# Designing a nanobody against a YCII-related domain protein

The target is the YCII-related domain-containing protein from Lactococcus lactis.

Target sequence: MFLVEINIKETELNKLTETEATMMLEQHRKWFNNYAEKGTFLLVGPFKNSGMSGMIISKNDNIELLQAIISEDVYYPNLAEYSIREFSANIISDKLKNYKGE

Starting nanobody, numbered sequentially along the chain: QVQLQESGGGLVQPGGSLRLSCSASGSNFSLYNMGWYRQALGKQRELVANIYRGGITYYIDSVKGRFTISRDNAKNMVYLQMNSLKPEDTAVYFCNAIDAVLYAFGGSDDYWGQGTQVTVSS

The two are predicted to dock like this:
């Protein structure tokens, strides 16, 4: 599995026109939702008290496919920073879905 | 949690001005994207203007150049200055708050005020 960390650059977003900022935010949200619906993004959420940052847990296809998916995000490459770490999912609770929004 | 309260509505003649205020209480106001929506009788609620936590503003075409949204993070206030008012601006105006960080990461958690009536008639 992959851990993707995203840091959205608010200072760069603040340079956009009002129309650009609104449009790009909705495209960025659509990118999350599309890949969550496909089952590629298994968990998405922000870090609390860490500014405009968060993470994705992605299924383990291959890193080149994941990099291509990341390049589809409208914030890529200049409006956000992305890091990828592969990990082994040794334990997954059957109860994980119970904590959506927590 | 955020609780929102609007004020400043009223009756005004065409060409007149009003300033709506929205007071936010509860949690960290500076984390929220704020907005004004309106609902005319028999119509669906529509966006009027947004102001993002970073200060970027958005306006629908029908109010551009006439309305100005602003925020004061120190006072937890959002304002809508409405100039050159037309009868078509008659509606209940609602303040809205969305957690900007949750929203940017695919979530949704929004709050609404009770609304304030704006009536533009001669």
């Amino acid at each position: 599995m992959f851990l993707v960390e995203i840091n959205i650059k608010e200072t760069e977003l603040n340079k956009l026109t009002e129309t650009e900022a609104t449009m790009m935010l909705e495209q960025h949200r659509k990118w999350f939702n599309n890949y969550a619906e496909k089952g590629t993004f298994l968990l998405v959420g922000p870090f609390k008290n860490s500014g405009m940052s968060g993470m994705i847990i992605s299924k383990n296809d291959n890193i080149e496919l994941l990099q291509a998916i990341i390049s589809e995000d409208v914030y890529y490459p200049n409006l956000a920073e992305y890091s990828i770490r592969e990990f082994s999912a040794n334990i997954i609770s059957d109860k994980l879905k119970n904590y959506k929004g927590e | 949690q955020v609780q929102l309260q609007e004020s400043g509505g009223g009756l005004v003649q065409p060409g007149g001005s009003l300033r709506l205020s929205c007071s936010a209480s509860g949690s960290n106001f500076s984390l929220y994207n704020m907005g004004w929506y309106r609902q005319a009788l028999g119509k669906q609620r529509e966006l009027v203007a947004n102001i993002y936590r970073g200060g970027i503003t958005y306006y629908i075409d029908s109010v551009k150049g006439r309305f100005t949204i602003s925020r004061d993070n120190a006072k937890n206030m959002v304002y809508l200055q409405m100039n050159s008012l037309k009868p078509e601006d008659t509606a209940v105006y609602f303040c809205n708050a969305i957690d900007a960080v949750l929203y940017a990461f695919g979530g949704s958690d929004d709050y609404w005020g009770q609304g304030t009536q704006v009536t533009v008639s001669s």

All structures and binding effects described here are computed predictions, and none has been measured.

## 1. Positions 54 and 102

Changing the binder's glycine 54 to threonine and leucine 102 to isoleucine leaves predicted affinity about level with the starting design, which remains the reference. In CDR2, Thr54 gains packing against the target's Asn14, while in CDR3, Ile102 only grazes the target's Pro46, where leucine packs. The effects may cancel, or both may be small.

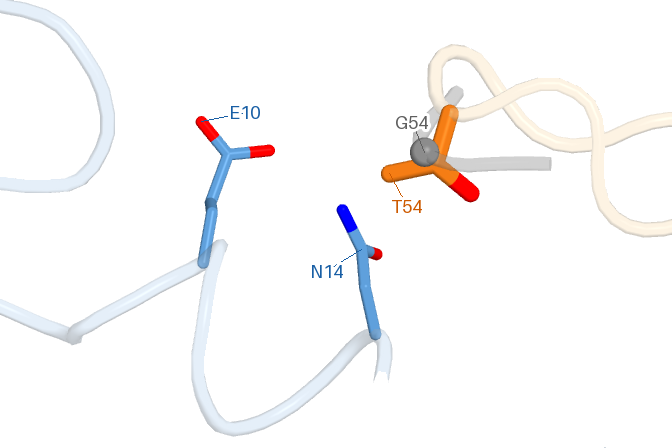
Glycine 54 to threonine, with the old residue in gray, the new side chain in orange, and target Glu10 and Asn14 in blue. Throughout, dashed lines are the polar contacts of just the one model drawn; the description keeps to bonds found in a majority of the models.

## 2. Positions 57, 102 and 105

This mutant takes threonine 57 to lysine, leucine 102 to proline and phenylalanine 105 to tyrosine, and ranks far worse than the reference. It cannot be placed reliably on the target, so only the old contacts offer clues. Binder Phe105 sits in a largely nonpolar pocket formed by target Ile6, Ile8, Phe32, Gly45, Pro46, Met52, Ser53 and Gly54. A hydroxyl could be costly to bury there, though proline could also distort the loop.

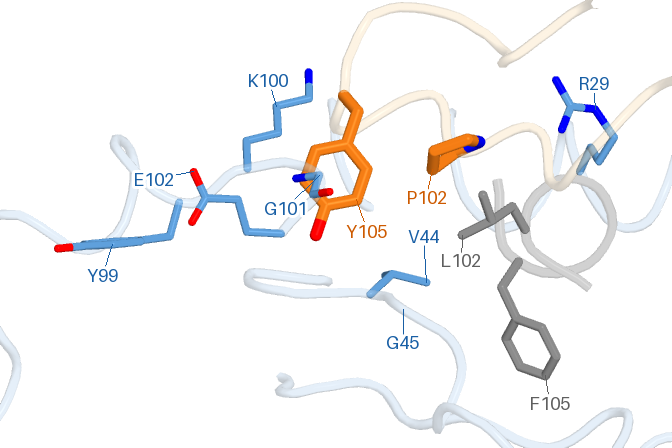
Phenylalanine 105 to tyrosine and leucine 102 to proline, overlaid on the reference pose, with target residues including Arg29, Val44 and Gly45.

## 3. Positions 103 and 104

With tyrosine 103 to leucine and alanine 104 to leucine, computed binding is essentially unchanged. Binder Leu103 keeps the packing on target Leu25 and the backbone hydrogen bond to Arg29, but loses tyrosine's hydrogen bond to Glu26 and its packing on Glu26 and Arg29. Binder Leu104 may compensate by reaching target Met52 and Tyr75 while preserving the backbone bond to His28. Target Met52 also trades binder Phe105 for Arg53 as a partner. Neither replacement is kept.

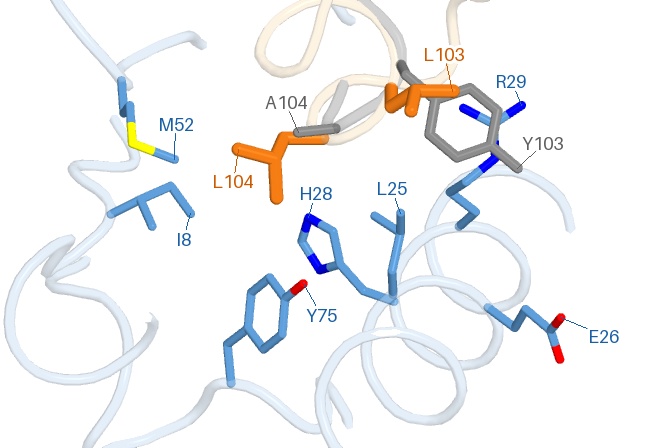
Tyrosine 103 to leucine and alanine 104 to leucine, with target residues including Leu25, Glu26, Met52 and Tyr75.

## 4. Positions 105 and 106

Pairing phenylalanine 105 to tyrosine with glycine 106 to serine gives a large predicted loss. No dependable binding arrangement emerges. Tyrosine is again a suspect, but binder Gly106 lies close to target Arg29 and Phe32, and the loop may need its flexibility.

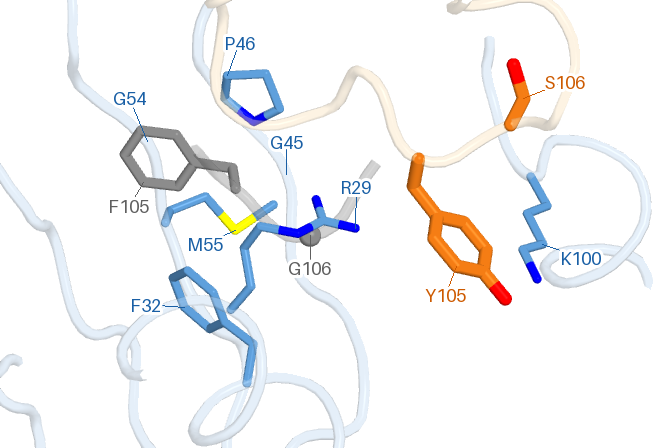
Phenylalanine 105 to tyrosine and glycine 106 to serine, overlaid on the reference pose near target Arg29, Phe32 and Pro46.

## 5. Positions 58, 105 and 107

When tyrosine 58 goes to aspartate, phenylalanine 105 to tyrosine and glycine 107 to phenylalanine, predicted affinity decreases sharply. The mutant's position on the target is uncertain. Binder Tyr58 packs against target Glu18, which aspartate could repel, and a bulky ring at 107 could disturb the backbone hydrogen bond to target Arg29. Either problem might add to a poor fit at 105.

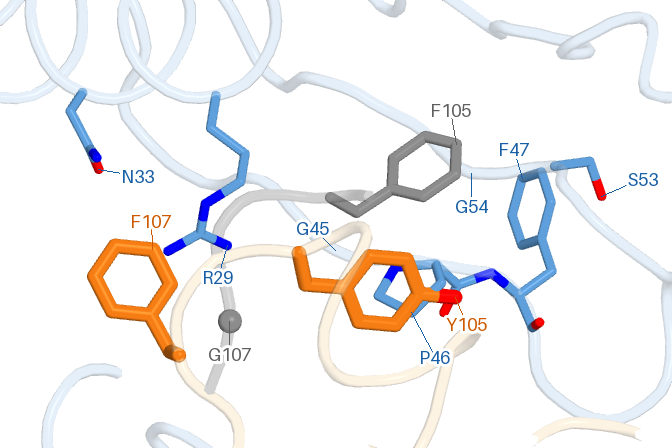
Phenylalanine 105 to tyrosine and glycine 107 to phenylalanine, overlaid on the reference pose near target Arg29, Asn33 and Pro46.

## 6. Positions 52 and 103

A mutant carrying tyrosine 52 to arginine and tyrosine 103 to leucine scores above the reference. Binder Tyr52 only brushes target Thr22 and Leu25, whereas arginine forms a salt bridge with Glu18. That glutamate also gains a hydrogen bond from binder Asn50 and loses its packing with binder Ile56. In CDR3, Leu103 gives up target Glu26 but still holds Leu25 and Arg29.

The new charge pair is the likelier source of the gain, since Leu103 also appears in the neutral mutant 3, although neither replacement is tested alone. Both are carried forward in the new reference.

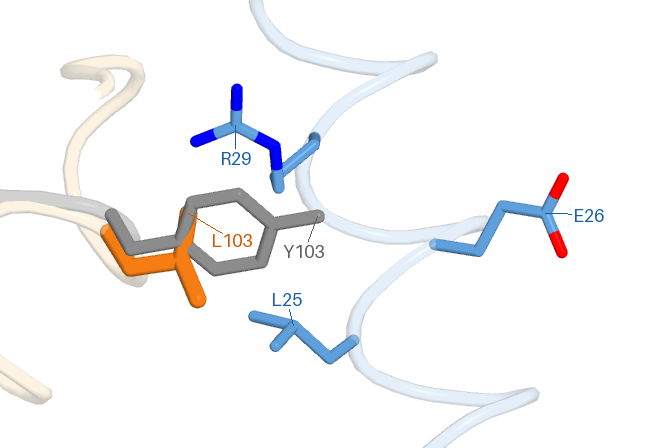
Tyrosine 103 to leucine beside target Leu25, Glu26 and Arg29.

## 7. Positions 52, 101 and 105

Arginine 52 to asparagine, valine 101 to tyrosine and phenylalanine 105 to tryptophan together send computed binding far down. The modelled complex is too uncertain to read. Asparagine cannot supply the salt bridge to target Glu18, and the larger rings may crowd target Pro46 and Met52, against which binder Val101 and Phe105 both rest.

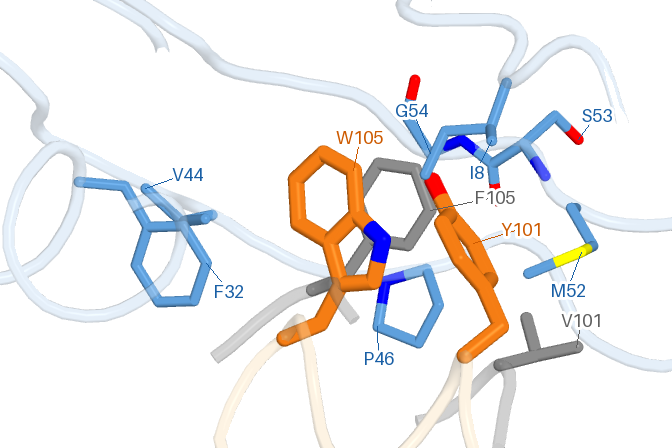
Phenylalanine 105 to tryptophan and valine 101 to tyrosine, with target residues including Ile8, Phe32, Pro46 and Met52.

## 8. Positions 105 and 107

Taking phenylalanine 105 to threonine and glycine 107 to alanine produces a large predicted loss, with no trustworthy placement of the binder. Small, polar threonine would probably leave much of the pocket empty. Alanine may also restrict the stretch of backbone that bonds to target Arg29.

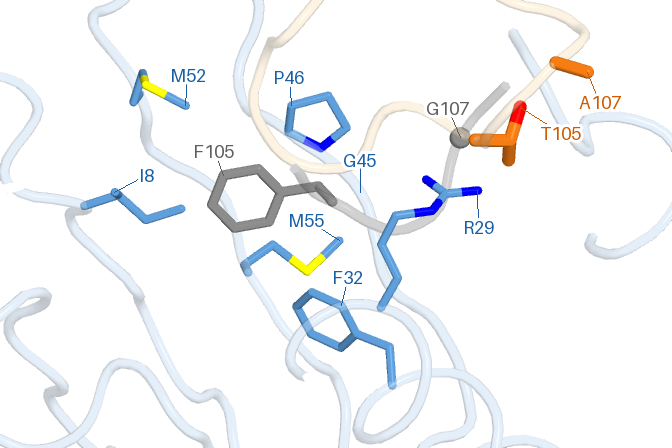
Phenylalanine 105 to threonine and glycine 107 to alanine, overlaid on the reference pose near target Ile8, Arg29 and Phe32.

## 9. Positions 99 and 108

The combination of aspartate 99 to asparagine and serine 108 to aspartate ranks about even with the reference and is not kept. Binder position 99 has no stable target contact in either form, while Asp108 turns a glancing contact with target Arg29 into a salt bridge. The cost of stripping water from the charges may offset their attraction.

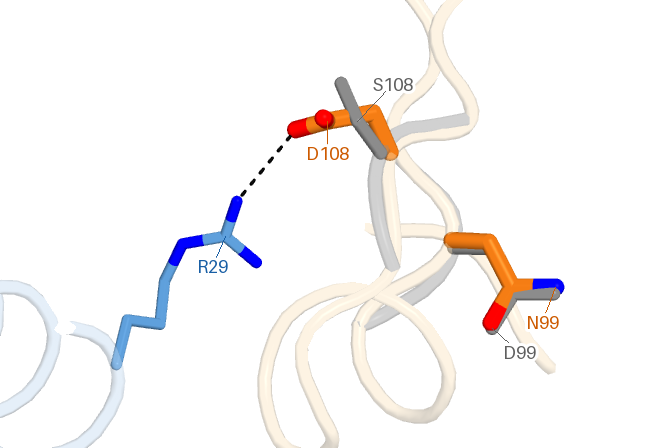
Serine 108 to aspartate and aspartate 99 to asparagine, shown with target Arg29.

## 10. Positions 53, 102 and 107

Here arginine 53 changes to proline, leucine 102 to tyrosine and glycine 107 to aspartate, and the mutant scores far below the reference. Proline loses arginine's packing and salt bridge with target Glu10. Binder Tyr102 still rests on target Pro46, but the backbone bond to target Arg29 shifts from position 107 to Gly106. Binder Leu103 stops packing on Arg29, and Phe105 loses target Phe32 and Met52. This suggests that both CDR2 and CDR3 suffer.

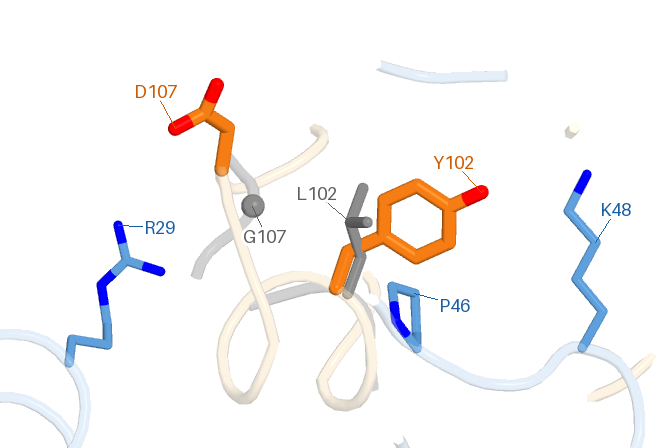
Leucine 102 to tyrosine and glycine 107 to aspartate, with target Arg29, Pro46 and Lys48.

## 11. Positions 30, 54 and 56

With serine 30 to threonine, glycine 54 to leucine and isoleucine 56 to alanine, predicted affinity increases. Position 30, in CDR1, makes no lasting target contact before or after. Binder Leu54 lies against target Glu10, Thr11 and Asn14, supplying packing that glycine lacks. Binder Ala56 still packs on Asn14, and both 54 and 56 gain backbone hydrogen bonds to it.

Binder Arg52 now also bonds to the backbone of target Leu13 and Leu16, and binder Ala104 packs on target Met52. More bulk at 54 with less at 56 plausibly seats CDR2 more closely, though their contributions cannot be separated. This mutant, with all three replacements, becomes the reference.

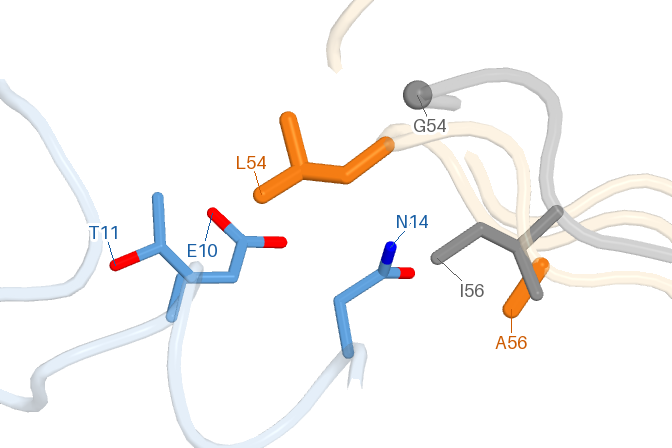
Glycine 54 to leucine and isoleucine 56 to alanine beside target Glu10, Thr11 and Asn14.

## 12. Positions 28 and 102

After asparagine 28 to glycine and leucine 102 to valine, computed binding goes down. The shorter valine hardly reaches target Pro46, binder Phe105 loses target Met52, and binder Leu54 loses its backbone bond to target Asn14. Looser packing may be responsible. Position 28 has no stable target contact, but an indirect effect of glycine remains possible.

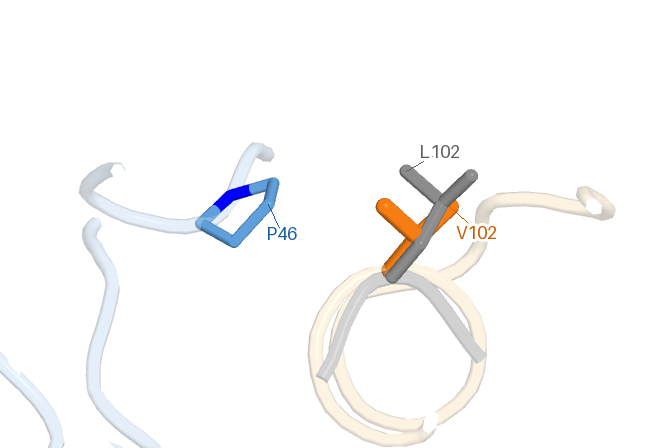
Leucine 102 to valine beside target Pro46.

## 13. Positions 52, 54 and 105

The mutant with arginine 52 to threonine, leucine 54 to proline and phenylalanine 105 to histidine ranks far worse. Its binding geometry is unresolved. Threonine lacks the charge to pair with target Glu18, proline may bend the backbone beside target Asn14, and histidine may be too polar for the pocket.

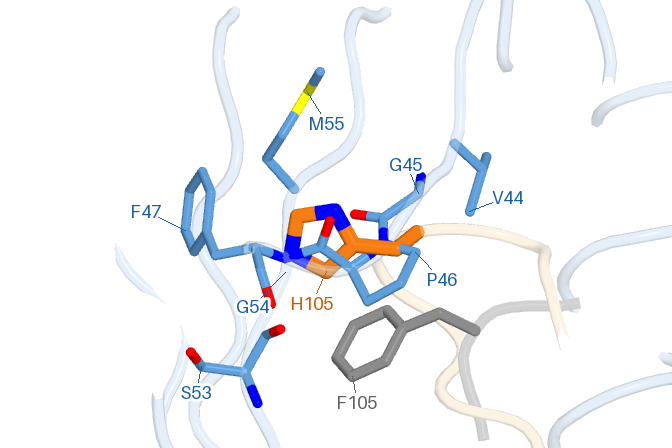
Phenylalanine 105 to histidine, overlaid on the reference pose near target Gly45, Pro46, Ser53 and Gly54.

## 14. Positions 52, 105 and 108

Changing arginine 52 to tryptophan, phenylalanine 105 to leucine and serine 108 to tyrosine greatly decreases predicted affinity. No reliable complex is available to explain why. Leucine is nonpolar but may not fill the pocket as a flat ring does. Losing the charge at 52, or adding bulk near target Arg29, could matter as much.

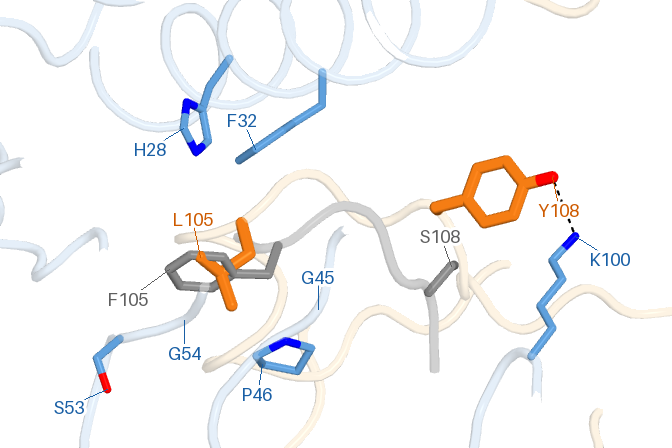
Phenylalanine 105 to leucine and serine 108 to tyrosine, with target residues including His28, Phe32 and Pro46.

## 15. Positions 52, 54 and 56

Arginine 52 to phenylalanine, combined with the reversions leucine 54 to glycine and alanine 56 to isoleucine, brings a large predicted loss. Binder Phe52 packs on target Glu18 but makes neither the salt bridge nor the bonds to the target backbone, and binder Asn50 releases Glu18. The backbone bonds to target Asn14 vanish, as does packing on Glu10 and Thr11. Nonpolar contact seems a poor substitute for this CDR2 network.

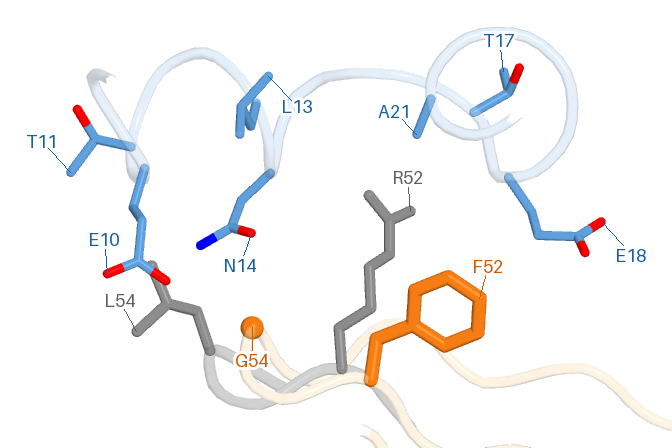
Arginine 52 to phenylalanine and leucine 54 to glycine, with target residues including Glu10, Asn14 and Glu18.

## 16. Positions 52, 101 and 103

With arginine 52 to phenylalanine, valine 101 to alanine and leucine 103 to alanine, the mutant scores far below the reference. Binder Phe52 merely skims target Asn14, and binder Leu54 and Ala56 lose their backbone bonds to that residue, suggesting that arginine helps position its neighbours. The new alanines may add to the loss, since they give up packing on target Pro46 and Met52 at 101, and on Leu25 and Arg29 at 103.

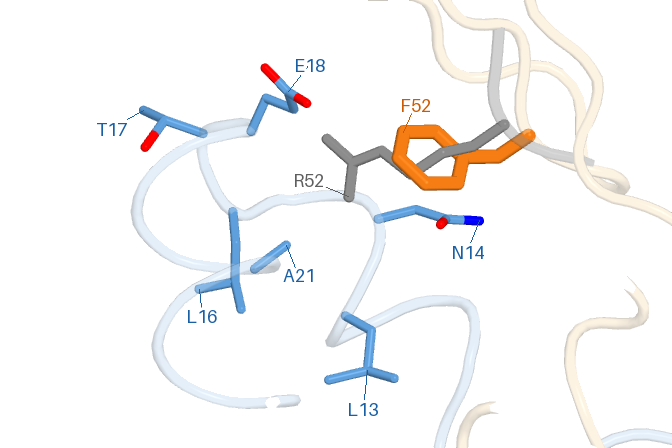
Arginine 52 to phenylalanine, with target residues including Leu13, Asn14, Leu16 and Glu18.

## The final design

Mutant 11 is the best overall. It ranks far better than the start in predicted binding, and its interface is modelled with confidence. It carries serine 30 to threonine, tyrosine 52 to arginine, glycine 54 to leucine, isoleucine 56 to alanine and tyrosine 103 to leucine.

Final sequence: QVQLQESGGGLVQPGGSLRLSCSASGSNFTLYNMGWYRQALGKQRELVANIRRLGATYYIDSVKGRFTISRDNAKNMVYLQMNSLKPEDTAVYFCNAIDAVLLAFGGSDDYWGQGTQVTVSS

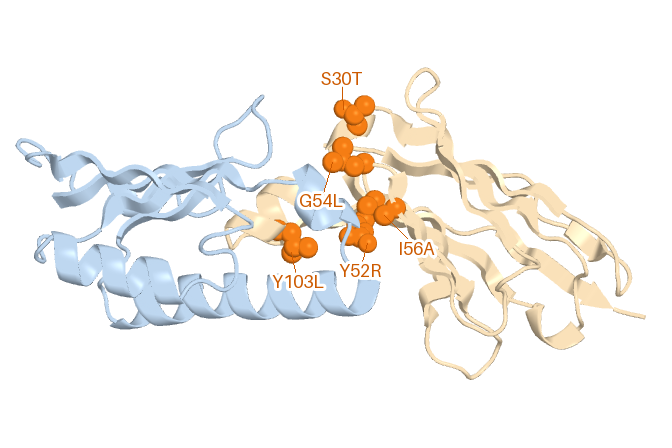
The whole final complex, with the target in pale blue, the binder in pale orange and side chains that differ from the start as orange spheres.

## What this target wants from a binder

In CDR3, the predictions favor phenylalanine at 105 for the target's nonpolar pocket. Every mutant with tyrosine, tryptophan, threonine, histidine or leucine there shows a large predicted loss, although each carries other replacements too. Around it, they favor nonpolar side chains large enough to pack: Val101 and Leu102 against target Pro46, and Leu103 against target Leu25. Binder Ala104 and Gly107 supply backbone hydrogen bonds to target His28 and Arg29, respectively.

In CDR2, they favor arginines at 52 and 53 facing target Glu18 and Glu10, with binder Asn50 and Tyr58 also engaging Glu18. Leucine at 54 together with a small alanine at 56 suits the surface around target Asn14.

The predictions argue against replacing Phe105, removing either arginine, shortening the side chains at 101 to 103, or substituting the glycines at 106 and 107, though all of this evidence comes from combined replacements. An extra contact, such as the salt bridge from binder Asp108, need not improve predicted binding.